# Side-chain replacements in a minibinder against RuvA

The target was RuvA from Calditrichota, a subunit of the Holliday junction branch migration complex. The site combined helices and glycine-containing loops with a few strand residues, offering exposed backbone, nonpolar patches and positively charged side chains.

Target sequence, possibly a single domain of the protein: MIESVRGFLLKKVPTFCVVNCSGIGIGIFISLNTYQNLGEEGSEINLLTYLHVREDALLLYGFYEESEREMFRRLISISGIGPRLTMTILSGLSVMDLRKAITSEDVDVLTRIPGIGKKTAQRVILELKEKISLSAPLTYSAIPGLSPQEKDKVNQALQALVTLGYRQTDAKNVLERTLKKLGNQVSLEDLIKYALQEF

Starting design, an 84-residue minibinder: GLKMKAMYLGGNLAYLVWDEDDDVYFAEVEELEDKYRITLYTGDDDKYRGTKYVKKTDDEELNEKRIEEVAVELTKEYKKRRNQ

The predicted pose of the binder on its target:
């Protein structure tokens, strides 16, 4: 896997760019939304990436933000939706508007996207509605006074505990107790370590 | 019926061809010296499905109409083959 590409932007056009990484020009497929957030040619950029491997090609897709890459991964997992159609979707709606359309089951908004018919729109809603609701940015607000960095740390700890098989509600309660004992400045690693002892 | 929209994808002009039943196709257009090459891909797996050419003329509107017709033709021919 290739997580990200950092280098100098050699060329950008809508839906495609080339980044010079120490003398290697890397072609990267991008959405229109990512294109609009790129800097000028010649500037240094950092793109999050997804490597798509085929029998006949290695294709690199690039994203300005993690939320766009996450949505890309979710969309390509749906039967009948490939990477090109996914980039069309991400060029047609912001990630925020796409999440809103899916969670509100707004078929009409989705079908305005070129290449999206009614059945495809319904499949996107069916497959993603539950997953998007569960993966909405976790806002752990049970402890007032957390900085943005501290909130992010607690959310990462929550994700780790849920990945380990704990219920989300149990993990939230344990993390609250652990933070009260250790203070808000505890490291992510210690937060997880001590939380695991509280189950 | 089939719907069609021209747009840029991956830096190239493509015609998206789809219907309400869900399948989308990408007909990529490459301009050559004396002709256009139109290449069809299926939207679910991005696999190659066929190629046709359009002779370039001085009439850009005619060229565009012929390219659109070929995009639809390629799509219909593939859908017919797929169902056999």
């Amino acid at each position: 896997m290739i997580e990200s590409v950092r280098g100098f932007l050699l060329k950008k056009v809508p839906t495609f760019c080339v980044v010079n990484c120490s003398g290697i020009g890397i072609g990267i497929f991008i959405s229109l939304n990512t294109y609009q957030n790129l800097g000028e040619e010649g500037s240094e950029i950092n793109l999050l990436t997804y490597l798509h491997v085929r029998e006949d090609a290695l294709l690199l897709y690039g994203f300005y933000e993690e939320s766009e890459r996450e949505m890309f991964r979710r969309l390509i997992s749906i039967s009948g939706i490939g990477p090109r159609l996914t980039m069309t979707i991400l060029s047609g709606l912001s990630v925020m508007d796409l999440r809103k359309a899916i969670t509100s089951e707004d078929v009409d908004v989705l079908t305005r996207i070129p290449g999206i018919g009614k059945k495809t729109a319904q499949r996107v809603i069916l497959e993603l509605k539950e997953k998007i609701s569960l993966s909405a940015p976790l806002t752990y607000s049970a402890i007032p006074g957390l900085s943005p960095q501290e909130k992010d740390k607690v959310n990462q700890a929550l994700q780790a505990l849920v990945t380990l098989g704990y219920r989300q509600t149990d993990a939230k309660n344990v993390l609250e107790r652990t933070l009260k004992k250790l203070g808000n400045q505890v490291s992510l690693e210690d937060l997880i370590k001590y939380a695991l002892q509280e189950f | 019926g089939l719907k069609m929209k021209a747009m840029y994808l991956g830096g190239n002009l493509a015609y998206l061809v789809w219907d309400e039943d869900d399948d989308v196709y990408f007909a990529e257009v490459e301009e050559l010296e004396d002709k256009y090459r139109i290449t069809l891909y299926t939207g679910d797996d991005d696999k190659y499905r066929g190629t046709k050419y359009v002779k370039k003329t001085d009439d850009e509107e005619l060229n565009e109409k012929r390219i659109e017709e070929v995009a639809v033709e390629l799509t219909k021919e593939y859908k017919k083959r797929r169902n056999q």

All structures and binding effects described here were predicted by computation, not measured in a laboratory. In each round, a script applied replacements to the best design so far, called the reference, and the variant was compared with it.

## Round 1: Asp46→Gln

Asp46, in a binder loop, lay against target Arg84, forming a salt bridge with its side chain and a hydrogen bond to its backbone. Its replacement by glutamine was predicted to impair binding and was not kept. The variant could not be placed reliably on the target, possibly because a neutral amide cannot sustain the salt bridge.

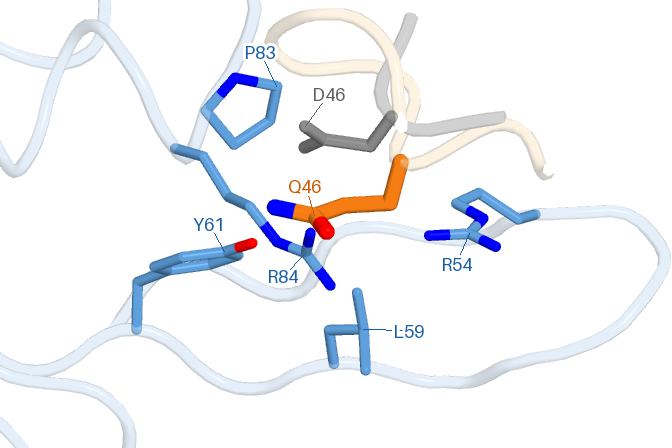
Asp46→Gln overlaid on the reference pose near target Arg54, Pro83 and Arg84, with the old side chain gray, the new one orange and target residues blue. Only one of the repeated predictions is pictured each time, with dashes for its possible hydrogen bonds; a bond that most other predictions lack is treated as absent in the text.

## Round 2: Leu9→Tyr

Leu9, in the binder's first strand, only grazed target Thr15, Arg84 and Thr88. Tyrosine was predicted to be harmless but no better, so the reference stood. The ring contacted target Phe29, Arg84 and Met87, and the residue hydrogen-bonded to target Tyr61. Added contact alone thus brought no predicted gain.

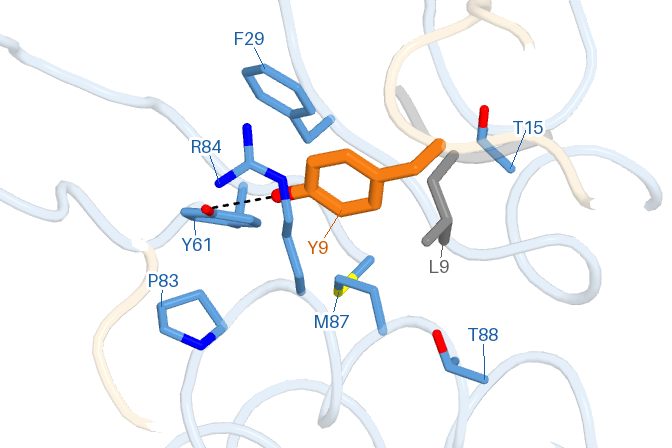
Leu9→Tyr with target Thr15, Phe29, Tyr61, Arg84 and Met87.

## Round 3: Leu16→Ile

Leu16, in the binder's second strand, rested against target Pro114. The isoleucine variant was predicted to bind far better and became the reference. Ile16 kept that contact and reached target Thr88, while binder Leu9 and Asp46 gained contacts with target Met87 and Pro83, respectively. Isoleucine branches at its β-carbon and suits strands, so it may have steadied this face of the binder.

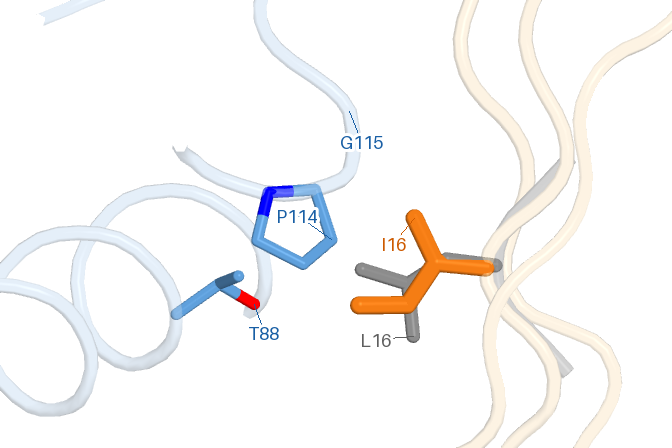
Leu16→Ile with target Thr88, Pro114 and Gly115.

## Round 4: Asp19→Asn + Asp44→Lys

Of these binder loop residues, Asp19 had no persistent target contact and Asp44 touched target Gly80. The pair of replacements was favored by the calculation and carried forward. Asn19 brushed target Gly117, and Lys44 still met Gly80. Binder Asp22 gained a salt bridge to target Arg123, and binder Leu9 gained a backbone hydrogen bond to target Thr15 and contact with Arg84. The benefit may have been indirect, and neither replacement could be credited alone.

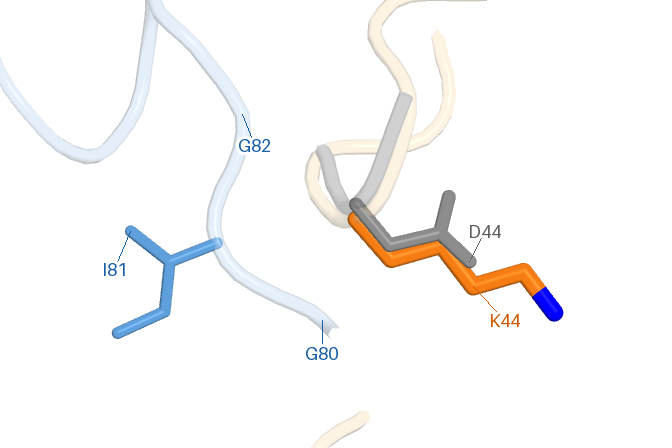
Asp44→Lys with target Gly80, Ile81 and Gly82.

## Round 5: Thr42→Asp

Thr42, in the binder's fourth strand, made no lasting contact with the target. Aspartate was predicted to improve binding, and this variant became the reference. Asp42 also stayed clear of the target, but binder Asp22 gained a salt bridge with target Lys119 and lost its hydrogen bonds to Thr120. Direct contacts did not explain the gain, although added negative charge may have suited the basic site.

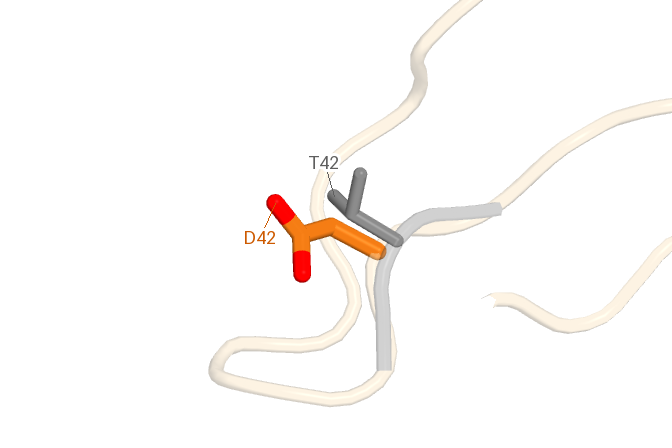
Thr42→Asp, with no target residue near enough to be drawn.

## Round 6: Phe26→Arg + Asp45→Ile

Phe26, in the binder's third strand, lay against target Arg84 and Leu85, while binder loop residue Asp45 skimmed target Gly82. The variant was predicted to bind far worse and was discarded. No dependable model of the complex emerged. Exchanging an aromatic ring for a positive charge beside Arg84 was a plausible cause, but its effect was not separated from that of Ile45.

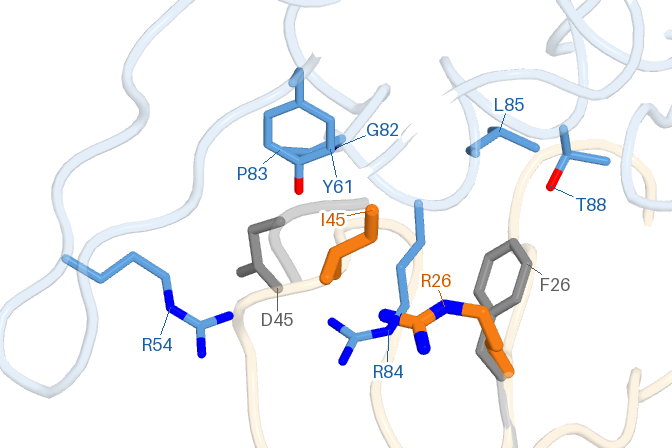
Phe26→Arg + Asp45→Ile overlaid on the reference pose, with target Gly82, Arg84 and Leu85.

## Round 7: Asp46→Met

Binder Asp46 now touched target Pro83 as well as holding Arg84 through its salt bridge and hydrogen bond. Methionine was strongly disfavored by the calculation, and aspartate stayed. The variant's position on the target was uncertain, probably because a nonpolar side chain could supply neither polar interaction.

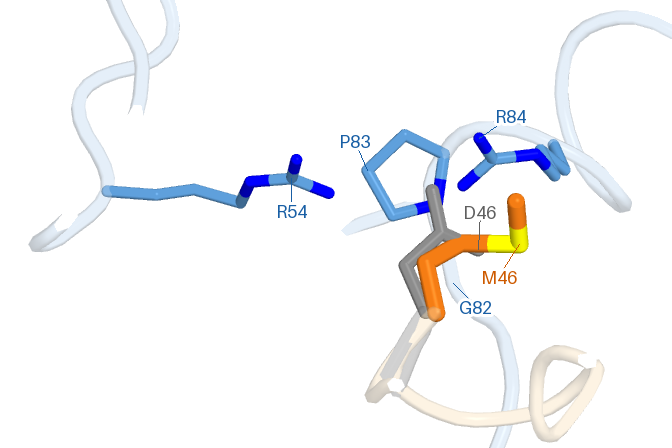
Asp46→Met overlaid on the reference pose, with target Arg54, Gly82, Pro83 and Arg84.

## Round 8: Asp21→Ser

Binder loop residue Asp21 made only glancing contact with the target from Gly117 to Thr120. Serine left predicted binding about the same and was not adopted. It touched that stretch just as lightly, suggesting that the charge at this position contributed little.

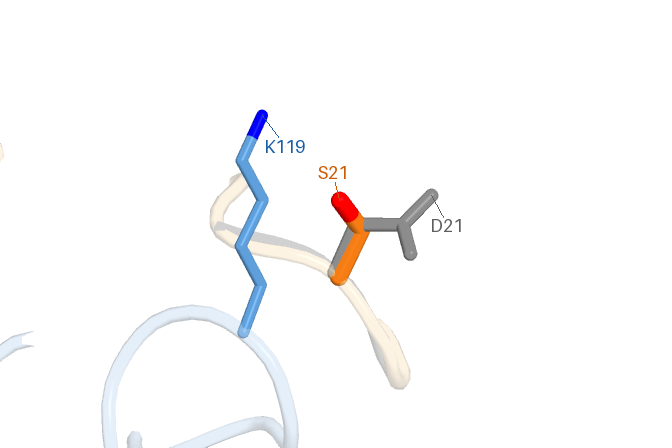
Asp21→Ser with target Lys119.

## Round 9: Lys44→Arg + Asp46→Trp

Binder Lys44 contacted target Gly80 and formed backbone-to-backbone hydrogen bonds with Ile81 and Gly82, while binder Asp46 engaged target Pro83 and Arg84. Together the replacements were predicted to be very harmful and were dropped. No reliable binding geometry was found. Loss of the aspartate was the likelier cause, given rounds 1 and 7, though tryptophan's bulk or Arg44 may have contributed.

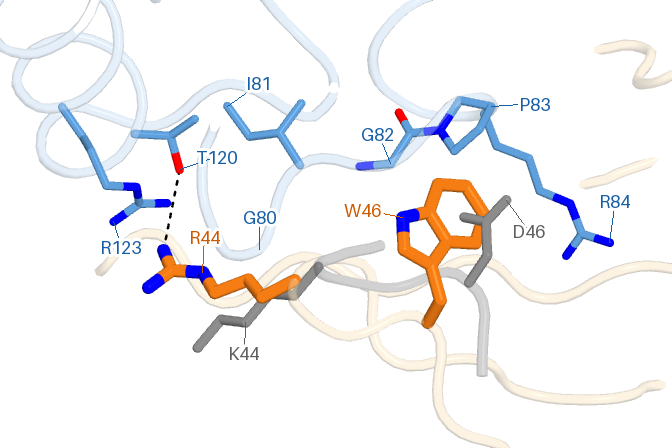
Lys44→Arg + Asp46→Trp with target Gly80 through Arg84, Thr120 and Arg123.

## Round 10: Phe26→Lys + Glu28→Asp

On the binder's third strand, Phe26 contacted target Arg84 and Leu85, and Glu28 formed a salt bridge with that arginine. The replacements were predicted to impair binding severely, leaving the reference unchanged. The complex was too uncertain for contacts to be assigned. As in round 6, a cation in place of the ring may have repelled Arg84, but the shorter Asp28 could also have missed its salt bridge.

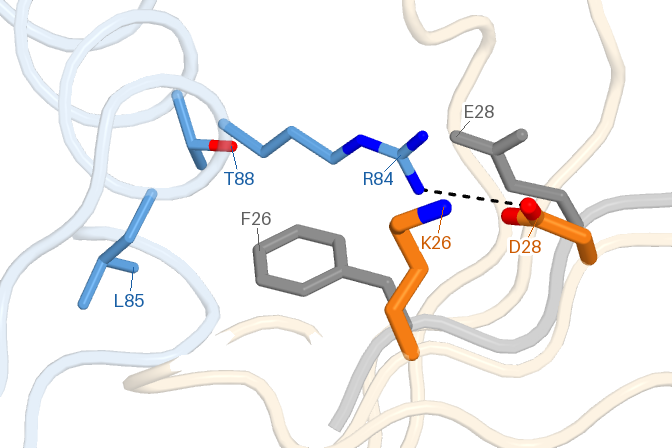
Phe26→Lys + Glu28→Asp with target Arg84, Leu85 and Thr88.

## Round 11: Tyr41→Arg

Tyr41, in the binder's fourth strand, leaned against target Arg84. The arginine variant was predicted to bind far worse and was set aside. Arg41 sat close to target Arg54 and Arg84, and binder Asp46 lost its hydrogen bond to the Arg84 backbone. Repulsion between like charges was the likely explanation.

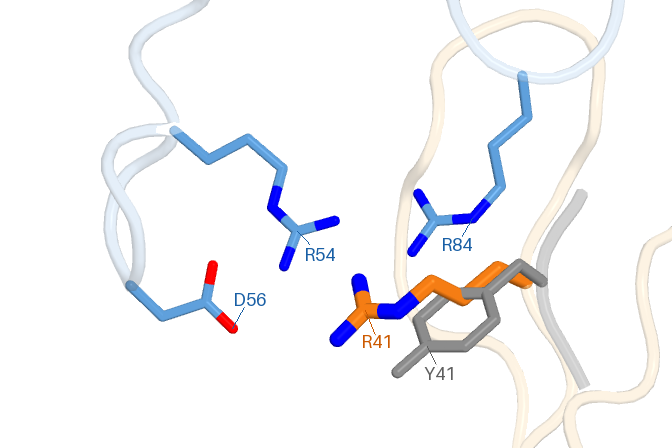
Tyr41→Arg with target Arg54, Asp56 and Arg84.

## Round 12: Val24→Asn

Val24, in the binder's third strand, touched target Leu85 and Gly115. Asparagine was disfavored by the calculation and not retained. It kept the same neighbors, but binder Asp22 lost its salt bridge to target Lys119. A polar amide probably suited this nonpolar patch, and the strand itself, less well than valine.

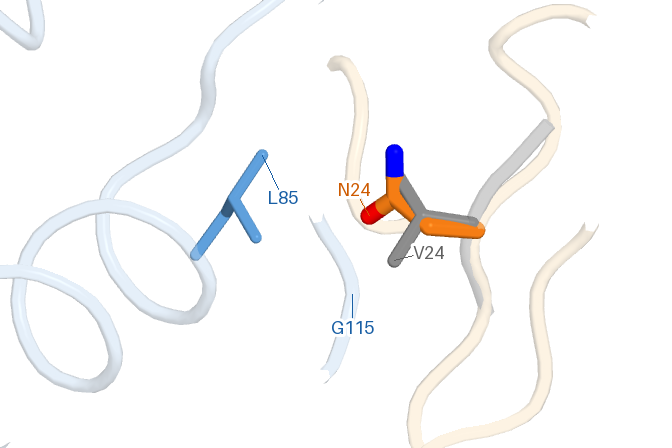
Val24→Asn with target Leu85 and Gly115.

## Round 13: Ile16→Leu

In the current reference, binder Ile16 contacted target Pro114. Restoring leucine was predicted to be harmful, so isoleucine remained. Leu16 touched both Pro114 and Gly115 of the target, so lost contact did not explain the result. Together with round 3, this suggested a preference based on side-chain shape or strand stability.

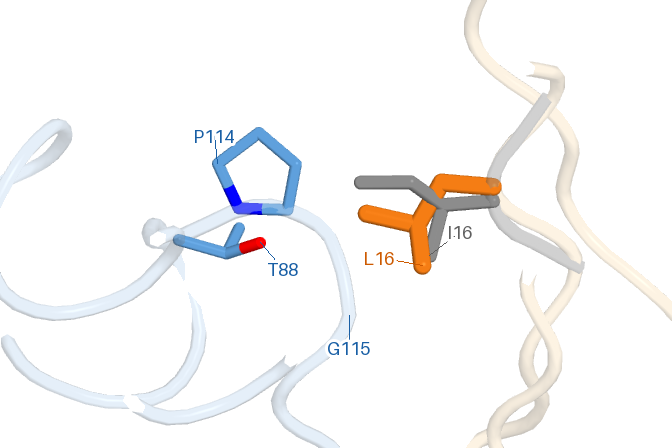
Ile16→Leu with target Thr88, Pro114 and Gly115.

## Round 14: Asp46→Glu

Binder Asp46 lay against target Pro83 and engaged both the side chain and backbone of Arg84. Glutamate was predicted to impair binding and was not kept. Glu46 preserved these interactions and also touched target Gly82. However, binder Lys44 lost its backbone hydrogen bond with Gly82, and binder Leu9 lost its links to target Thr15 and Arg84. The extra methylene may have shifted the binder enough to disturb other contacts.

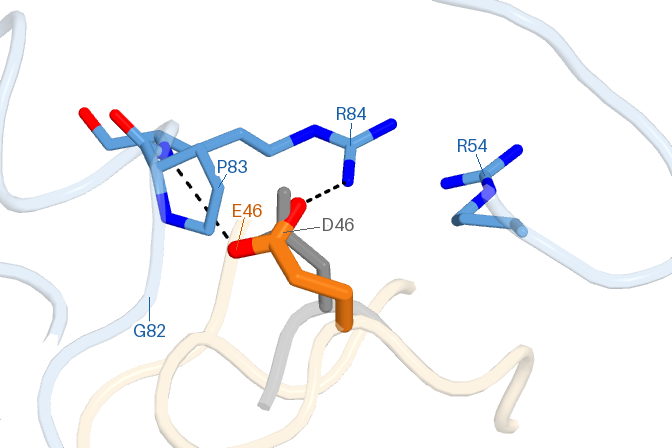
Asp46→Glu with target Arg54, Gly82, Pro83 and Arg84.

## Round 15: Met7→Asp + Lys44→His

Met7, in the binder's first strand, rested on target Thr88, while binder Lys44 touched target Gly80 and paired with the backbone of Ile81 and Gly82. The variant was predicted to bind worse and was not adopted. Asp7 had no stable target contact, His44 lost the bond to Ile81, and binder Asp22 lost its salt bridge to target Lys119. Either replacement could have been responsible.

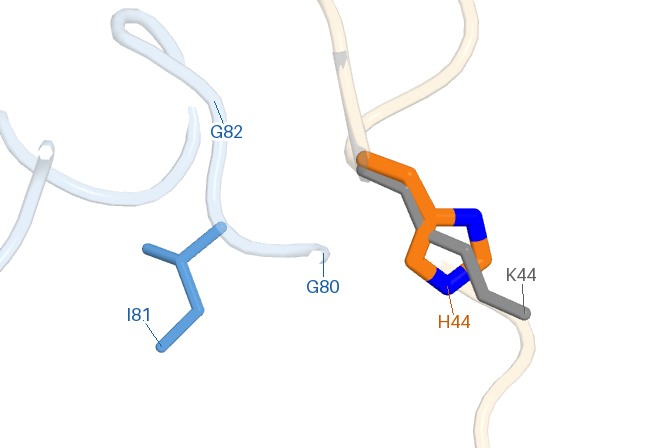
Lys44→His with target Gly80, Ile81 and Gly82.

## Final design: Leu16→Ile + Asp19→Asn + Thr42→Asp + Asp44→Lys

The best design was the reference established in round 5. It was predicted to bind far better than the start, and its interface was modelled with confidence.

Final sequence: GLKMKAMYLGGNLAYIVWNEDDDVYFAEVEELEDKYRITLYDGKDDKYRGTKYVKKTDDEELNEKRIEEVAVELTKEYKKRRNQ

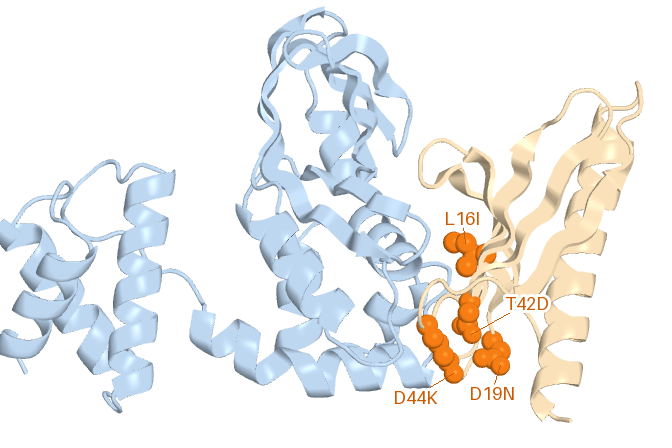
The final complex, with the target pale blue, the binder pale orange and side chains differing from the start as orange spheres.

## What the predictions favored

The predictions favored a binder organized around target Arg84. Aspartate at binder position 46 outperformed glutamine, methionine and glutamate, suggesting that both charge and length mattered. Binder Phe26 and Tyr41 supplied aromatic contact with that arginine, and Glu28 added a salt bridge. Positive charge was disfavored at position 41 and possibly at 26, which was changed only in pairs.

Along the nonpolar surface of target Leu85, Thr88 and Pro114, the calculation preferred β-branched Ile16 and Val24 in the binder, with Met7 also making contact. Binder residues 9 to 11, 20, 43 and 44 provided backbone hydrogen bonds. The favored design also carried Asn19 with Lys44, and Asp42, which was accompanied by a salt bridge from binder Asp22 to target Lys119. Overall, the predictions argued against cations near target Arg54 and Arg84, polar side chains on the nonpolar patch, and longer or uncharged substitutes for binder Asp46.